# Mutational analysis of a minibinder against VirG

The surface of the bacterial regulatory protein VirG covered by the binder comprised a partly hydrophobic helix face, acidic residues on neighbouring strands, the surrounding loops and the start of another helix. The binder was a 72-residue miniprotein. All structures and binding outcomes described here were computed, and none was measured in an assay.

Target sequence: MTQVPHIAVVDDHRDIRDLVSKYLQQQGYRVSTAENGTGLRRIVETGAPDLVVLDIMMPGEDGLTLCRELRSRSGPDIPIIFLTARSDETDRVIGLELGADDYLVKPFSSRELVARIKAVLRRVNSLPPQRAARRPGVVRFDRWVLSLSRRELQGEDGVGIPLSTAEFRLLKVLVEHPGMVLSRDQLLDLTVGREADPFDRSIDNQISRLRRKVESDPKSPTIIQTHRGGGYSFMPEVFAD

Starting binder sequence: DEEDEEEEEEFLRRFAEIVIEYFSKAKSEEEIDRVMKSFLRYLKKNLPDDPDYDGLLLLLYQVDRLFRRRRR

Backbone model:
């Protein structure tokens, strides 16, 4: 585990690419850059990077299209941080549904970018290797089938219940760590990190909202358990297709 | 150390706010070009050896692109 992390930076703006690359190299990372999807594919073919920093708004193939392509590949999912404008709320939601690990709102400082990279790599390194190799389209637990692409819960009756962005990210983190007690700080790090969605005030509120959708009785929860000290755990066994 | 990093981040944040304010007042591509050139000249003249120079440029280029992007 002694290899220097390899970061790919994908942005069609040359000066932004150069400045970001320079700063990341100064921070001890190996950096490859690409101006478009063709360049990104070349980087991935040569040796998958440990993380991709991916601008959404690019001419030709945009970042959401490239994210979808990376997620359709065989092998471990490469972590992705999107660079997005604040006004692109829909693109953030779609990116998270496609399996992006984080996003960073422009304009961002180089320090913010490094902090996000460190947080994402820390999360990936703390996950079981089997999870990193998986790319499930659906996840099953209790009576539910969670569609990762549609961000819906489907019950025994086949009716889909849509999930908000916050609900989906939280549920995804929980199903990815079944049986583990996750603290509020860990859940925050694994969902949104810094600058939480204005809709999200606290993890407790997010858990309450999620329970109303997944529990038979939210007042007597059996799927998402509360632990003394403020942590939560996901109790059902999880099956991925 | 940690206090120095917080001061640097606050400086960069304030710079970004100032840049955004000037760009938001621009009403045409020509005005955006003028604002961009003015900030580039300011940085080159007053802060070329500043350790934050590259970070200031990164913020400037990002803001410039955000305001031009609205025309695509």
């Amino acid at each position: 585990m002694t290899q220097v992390p390899h970061i790919a930076v994908v942005d069609d703006h040359r000066d932004i690419r150069d400045l970001v690359s320079k700063y990341l190299q100064q921070q001890g990372y190996r950096v490859s850059t690409a101006e478009n999807g063709t360049g990104l594919r070349r980087i991935v073919e040569t040796g998958a990077p440990d993380l991709v920093v991916l601008d959404i708004m690019m001419p030709g193939e945009d970042g959401l299209t490239l994210c979808r392509e990376l997620r359709s590949r065989s092998g471990p999912d490469i972590p992705i941080i999107f660079l997005t404008a604040r006004s692109d709320e829909t693109d953030r939601v779609i990116g998270l549904e496609l399996g992006a690990d984080d996003y960073l709102v422009k304009p961002f400082s180089s320090r913010e970018l490094v902090a996000r990279i460190k947080a994402v790599l820390r999360r990936v390194n703390s996950l079981p290797p089997q999870r990193a190799a998986r790319r499930p389209g659906v996840v099953r637990f209790d009576r539910w089938v969670l569609s990762l692409s549609r961000r819906e819960l489907q019950g025994e009756d086949g009716v889909g219940i849509p999930l908000s962005t916050a609900e989906f990210r939280l549920l995804k983190v929980l199903v990815e760590h079944p049986g583990m007690v996750l603290s509020r700080d860990q859940l925050l790090d694994l969902t949104v990190g810094r600058e939480a969605d204005p809709f999200d005030r606290s993890i407790d509120n997010q858990i309450s909202r999620l329970r109303r959708k997944v529990e038979s009785d939210p007042k007597s929860p059996t799927i998402i358990q509360t632990h003394r000290g403020g942590g939560y755990s996901f109790m059902p066994e999880v099956f991925a297709d | 150390d940690e206090e120095d990093e917080e001061e640097e981040e606050e400086f960069l944040r304030r710079f970004a706010e100032i840049v955004i304010e000037y760009f938001s007042k621009a009403k045409s591509e020509e005005e955006i070009d003028r604002v961009m050139k003015s900030f580039l000249r300011y940085l080159k003249k007053n802060l070329p050896d500043d350790p934050d120079y590259d970070g200031l440029l990164l913020l400037l280029y990002q803001v410039d692109r955000l305001f031009r992007r609205r025309r695509r």

In the starting model, binder helix 3 supplied most of the interface, running past target residues Leu19, Ile16 and Pro107 towards Asp11, Asp12 and Asp55. Binder helix 1 lay near target Pro107, Ser109 and Arg111. Each candidate was made from, and compared with, the best design at that point, termed the baseline. All mutations were in the binder.

## E5I/E9D/L58Q

Given E5I/E9D/L58Q, the candidate was expected to fall far short of the baseline in binding VirG, and it was dropped. No reliable pose emerged. On binder helix 1, Glu5 had grazed target Arg111 and Glu9 had hydrogen-bonded to Ser109, while Leu58 of helix 3 had rested on target Ile16, Leu19 and Val20. A polar amide probably suited that hydrophobic patch poorly, although the mutations could not be judged separately.

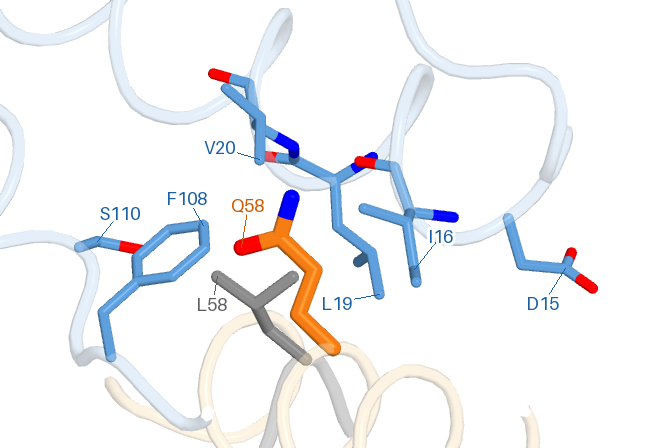
L58Q laid onto the baseline pose near target Ile16, Leu19 and Val20, with the old side chain in gray, the new one in orange and target residues in blue. These views use one predicted model apiece and draw its polar contacts as dashes; some don't hold up in repeat predictions, and the text doesn't count them.

## R65Q

In the R65Q candidate, the binder's predicted hold on the target was stronger. Arg65, on helix 3, had formed salt bridges with target Asp11, Asp12 and Asp55, but sat close to the positive Lys106. Gln65 instead hydrogen-bonded to Asp11, Asp12 and Lys106 and packed against His13 and Ile16. Because an amide both donates and accepts hydrogen bonds, it plausibly suited this mixture of charges better. Elsewhere, binder Glu9 gained a salt bridge with target Arg111, and binder Tyr61 left Ile16. This candidate became the baseline.

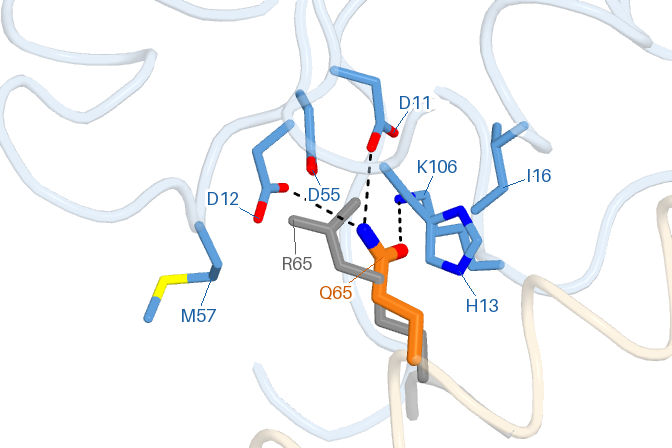
R65Q among target Asp11, Asp12, His13, Ile16, Asp55 and Lys106.

## L59D

The computed verdict on L59D was a probable large loss of affinity. Leu59, on helix 3, had packed against target Pro107, whereas aspartate only brushed Pro107 and Phe108. Binder Glu8 and Glu9 also lost contacts with target Arg111, and Glu9 its hydrogen bond to Ser109. A short, charged side chain presumably covered the nonpolar proline ring poorly and unsettled helix 1. Leucine was retained.

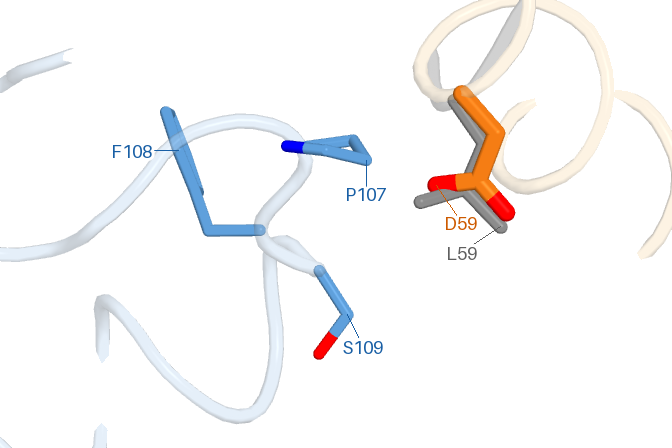
L59D beside target Pro107, Phe108 and Ser109.

## I18V

For the I18V candidate, predicted affinity stayed about level with the baseline. Neither side chain at this helix 1 position made lasting contact with VirG, which probably explained why losing a methyl group mattered little. The mutation was not carried forward.

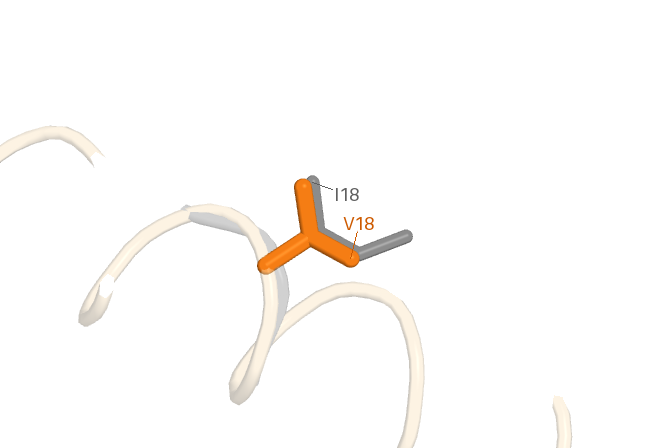
I18V, with no target residue near enough to be drawn.

## E8D/E9A/Q65H

Candidate E8D/E9A/Q65H was predicted to be strongly affinity-lowering and was discarded. Binder Asp8 preserved the salt bridge from Glu8 to target Arg111, and binder Asp52 gained one, but Ala9 lost the contacts of Glu9 with Ser109 and Arg111. His65 still packed against target His13 and Ile16, yet lacked the hydrogen bonds of glutamine to Asp11, Asp12 and Lys106. The lost polar contacts at either site could have been responsible.

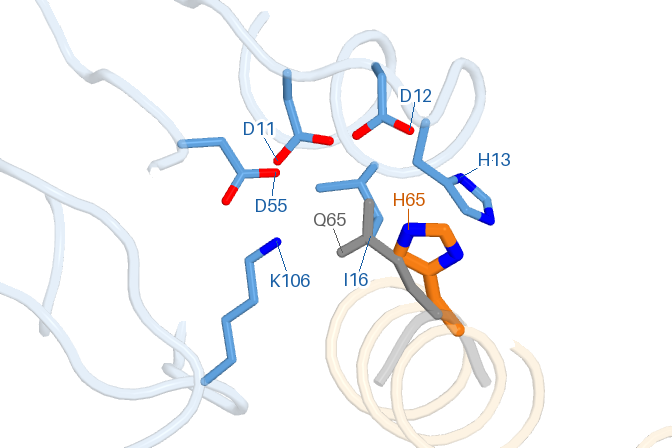
Q65H facing target Asp11, Asp12, His13, Ile16 and Lys106.

## D1S

Following D1S, the target was expected to be bound about as well as by the baseline. Neither aspartate nor serine at the binder's N-terminus engaged VirG steadily, so the charge there appeared dispensable. The baseline was unchanged.

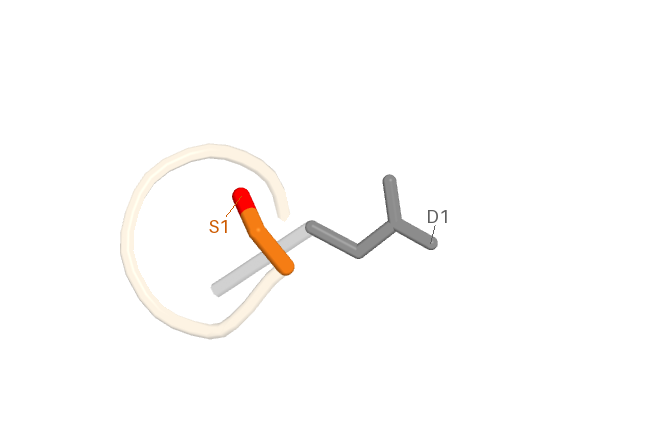
D1S, with no target residue within drawing range.

## E8Y/Y61R/R69H

With E8Y/Y61R/R69H, modelled binding fell well below the baseline, and the candidate was rejected. Binder Tyr8 lay against target Arg111 without the former salt bridge. On helix 3, Arg61 paired with target Asp15 but gave up the packing of tyrosine on His13 and Leu19. Binder Arg69 had reached target Asp12, Asp55 and Met57, whereas the shorter, largely neutral histidine held none of them. New contacts from binder Glu5 to Arg111 and Leu57 to Leu19 apparently did not offset these combined losses.

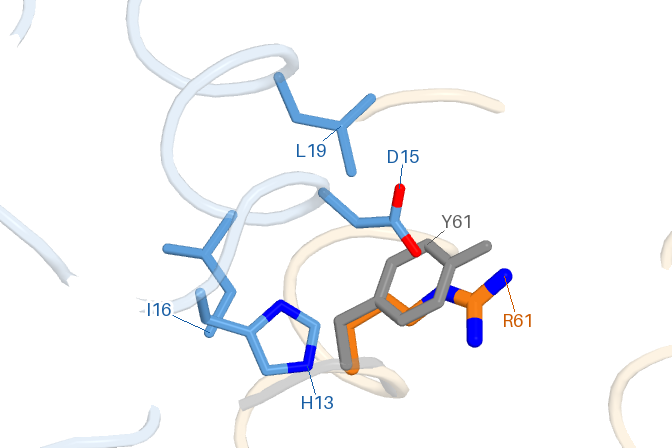
Y61R next to target His13, Asp15, Ile16 and Leu19.

## L58V

In the L58V candidate, the computed grip on VirG was weaker. Binder Val58 still touched target Ile16 and Leu19 but no longer reached Val20. Although binder Leu59 gained contact with target Phe108, and Tyr61 with Ile16, the shorter side chain probably underfilled the hydrophobic patch. Valine is also less favourable in a helix. Leu58 was kept.

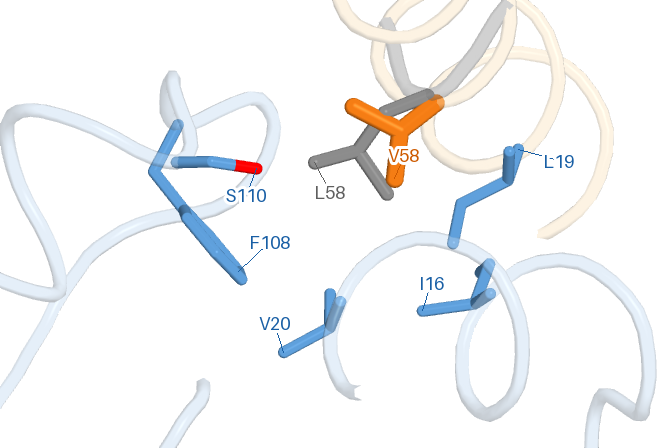
L58V against target Ile16, Leu19 and Val20.

## L66I

The prediction for L66I was probably no real difference in affinity. Leu66, late in helix 3, had packed against target Ala85 and Lys106. Isoleucine kept only the Lys106 contact, while binder Tyr61 regained Ile16. The Ala85 contact therefore seemed inessential, and the baseline stood.

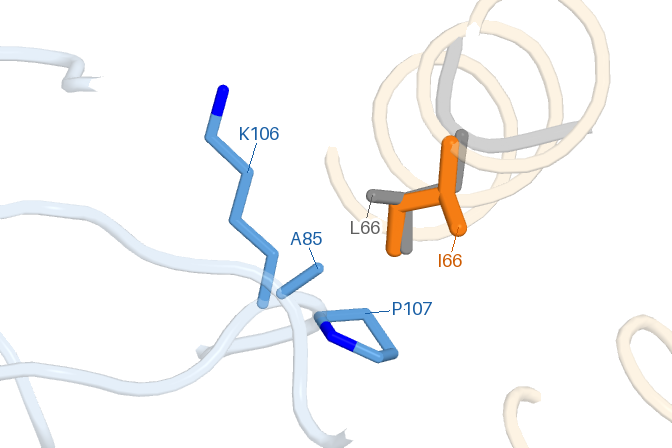
L66I near target Ala85, Lys106 and Pro107.

## E9R/D54Y/V63L

For the E9R/D54Y/V63L candidate, predicted affinity fell sharply, and it was set aside. Binder Arg9 placed a positive charge beside target Arg111 and lost the bond to Ser109. On helix 3, Tyr54 remained against target Leu19 but replaced the salt bridge to Lys22 with packing and a hydrogen bond. Leu63 kept the contact of valine with target Pro107, although binder Ile20 lost its own. Charge repulsion was a plausible cause, but was not tested alone.

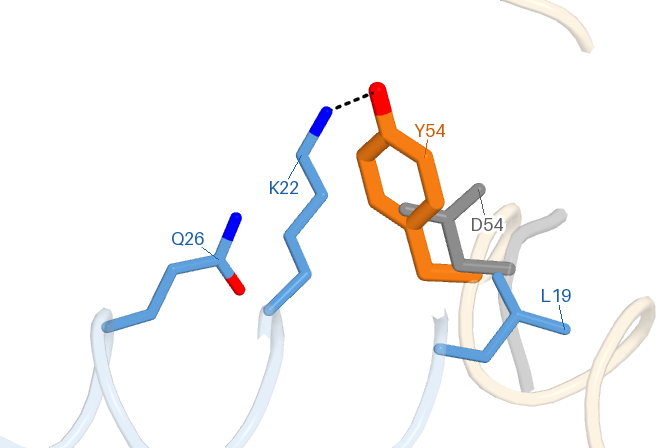
D54Y alongside target Leu19, Lys22 and Gln26.

## D52W

Candidate D52W was classed as affinity-preserving in the predictions. Neither aspartate nor tryptophan in this binder loop settled against the target, so the added aromatic surface seemingly went unused. Binder Glu5 gained a salt bridge with target Arg111 without evident benefit, and the mutation was not adopted.

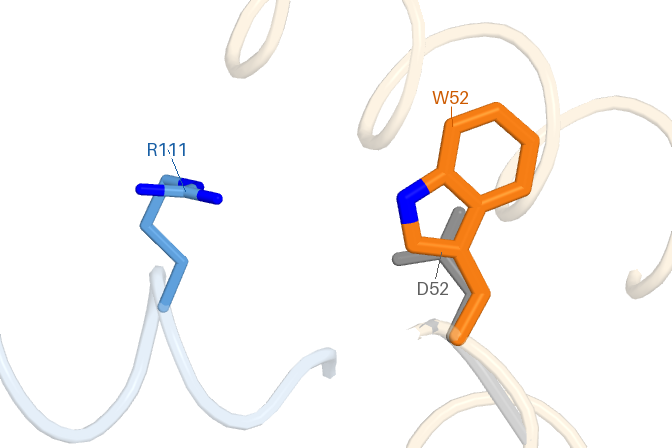
D52W in the vicinity of target Arg111.

## E5Q

After E5Q, VirG was expected to be bound roughly as well as before. Binder Glu5 had only skimmed target Arg111, whereas glutamine packed against it and formed a hydrogen bond. Binder Glu8 meanwhile lost its salt bridge to that arginine, suggesting that one interaction had been traded for another. The baseline remained in place.

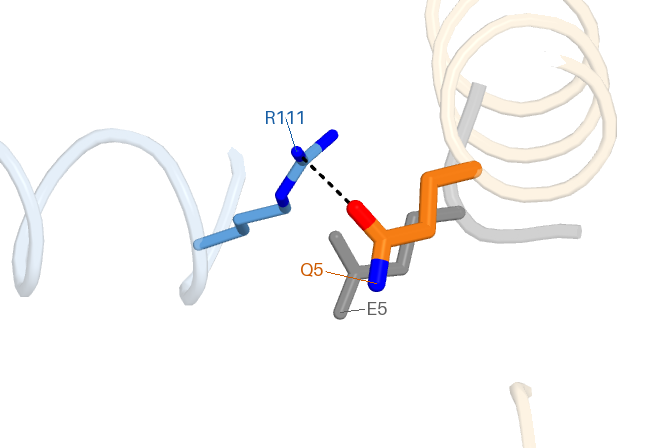
E5Q beside target Arg111.

## F11L

Given F11L, the candidate was predicted to match the baseline approximately. Neither residue at this helix 1 position touched VirG consistently, and leucine probably preserved enough hydrophobic character for the binder's fold. Phenylalanine was retained.

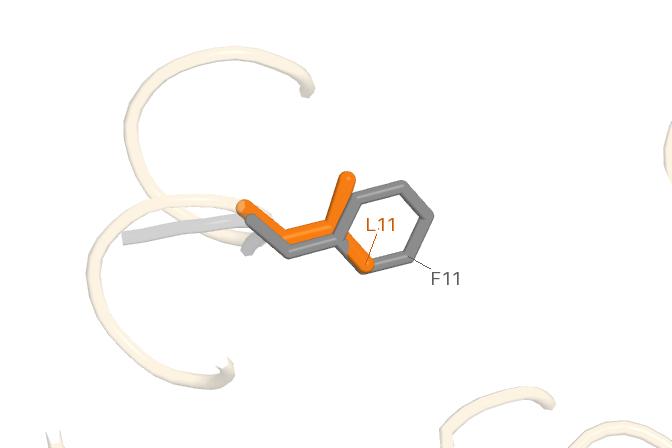
F11L, with no target residue close enough to appear.

## D50H/L59I/L66I

In the D50H/L59I/L66I candidate, the modelled hold on the target was stronger. Binder position 50, in a loop, had no stable target contact before or after. Ile59 packed against target Pro107 as leucine had, and Ile66 kept Lys106 while losing Ala85. These contacts did not explain the gain. L66I alone had made little difference, and the other mutations were never isolated, so none could be credited individually. All three entered the new baseline.

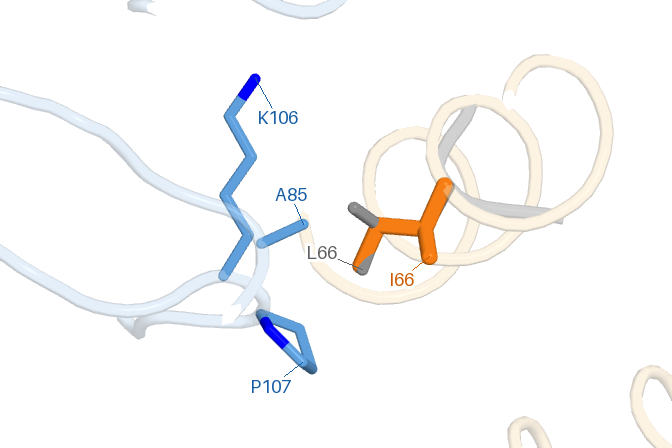
L66I with target Ala85, Lys106 and Pro107.

## L58I/I66V/R69K

The computed reading of L58I/I66V/R69K was a probable loss of affinity, and it was not kept. Binder Ile58 contacted target Leu19 but lost Ile16 and Val20. Val66 packed against target Ala85 and Lys106, and Lys69 preserved the contacts of arginine with Asp12, Asp55 and Met57. Position 58 was the likeliest cause, since valine, also β-branched, had reduced both coverage and predicted binding there on its own.

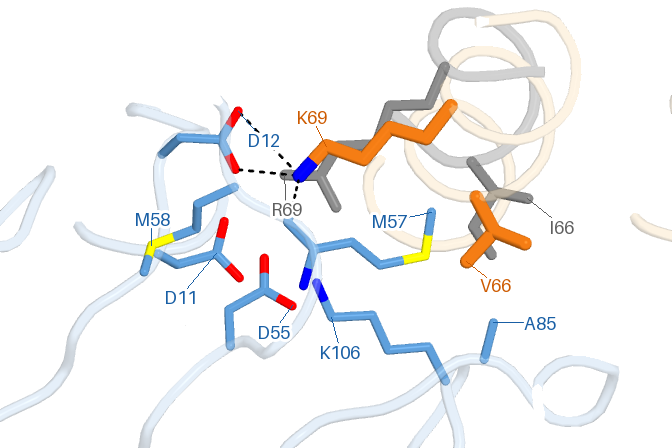
R69K and I66V near target Asp12, Asp55, Met57, Ala85 and Lys106.

## E5Y/E9V/L58K

For the E5Y/E9V/L58K candidate, predicted affinity dropped steeply, and it was discarded. The complex could not be modelled with confidence. The mutations replaced binder glutamates that had met target Arg111 and Ser109, and put a charge where Leu58 had covered Ile16, Leu19 and Val20. Either disruption could have contributed.

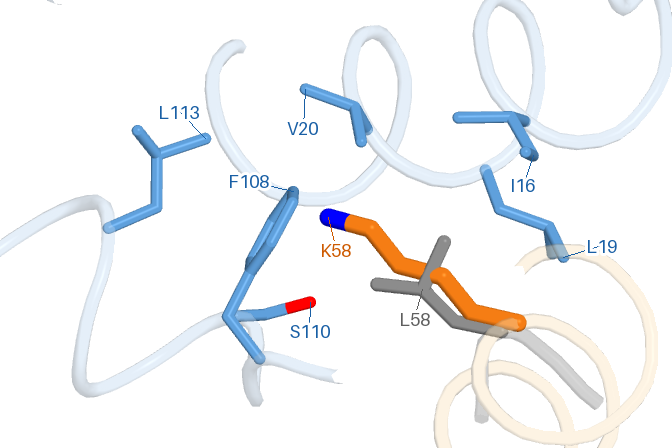
L58K superimposed on the baseline pose near target Ile16, Leu19 and Val20.

## E8K/Y61E/Q62F

Candidate E8K/Y61E/Q62F was computed to be severely affinity-lowering and was not retained. It yielded no dependable pose, so explanations rested on the former contacts. Binder Lys8 reversed a charge that had paired with target Arg111, and Glu61 put an acid where tyrosine had packed against Asp15, His13 and Leu19. Binder Gln62 had lain against target Ile16, Pro107 and Phe108, forming a hydrogen bond to the Phe108 backbone that a phenylalanine side chain could not supply.

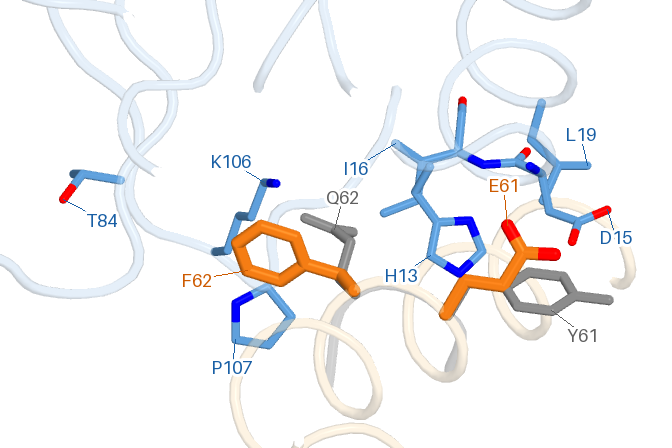
Q62F and Y61E laid onto the baseline pose near target His13, Asp15, Ile16, Leu19 and Pro107.

## The final design and the preferences of VirG

The best design carried D50H/L59I/R65Q/L66I. It was predicted to bind far better than the starting design, with a confidently modelled interface.

Final binder sequence: DEEDEEEEEEFLRRFAEIVIEYFSKAKSEEEIDRVMKSFLRYLKKNLPDHPDYDGLLLILYQVDQIFRRRRR

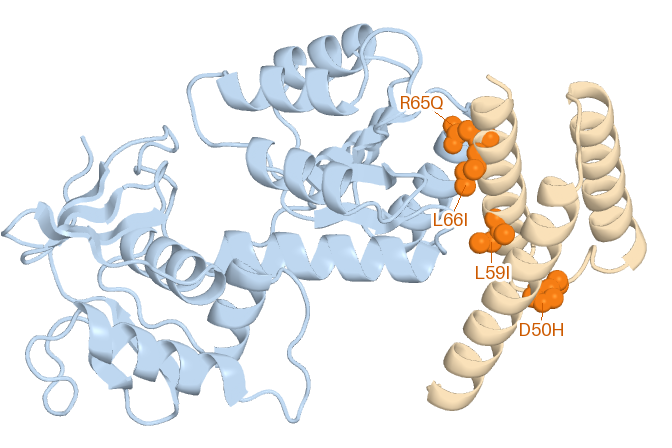
The final complex, with VirG in pale blue, the binder in pale orange and side chains differing from the start as orange spheres.

The predictions favoured an interface carried mainly by binder helix 3. Single mutations supported leucine at position 58 over target Ile16, Leu19 and Val20, and a hydrophobic residue at 59 against Pro107. At 65, they favoured neutral glutamine over arginine between the target aspartates and Lys106. Position 66 accepted leucine or isoleucine.

Evidence from combined mutations was less direct. It favoured keeping binder Tyr61 on target His13 and Leu19, Gln62 at the Phe108 backbone, Asp54 beside Lys22, and a long, positive side chain at 69 for Asp12 and Asp55. Binder Ile20 and Val63 completed the packing on Pro107. On helix 1, the models favoured acidic residues facing target Arg111, particularly Glu9, which also bonded to Ser109.

The changes to avoid, according to the predictions, were polar or β-branched residues at binder position 58, aspartate at 59 and, less certainly, positive charge opposite target Arg111 or loss of the hydrogen bonds from Gln62 and Gln65.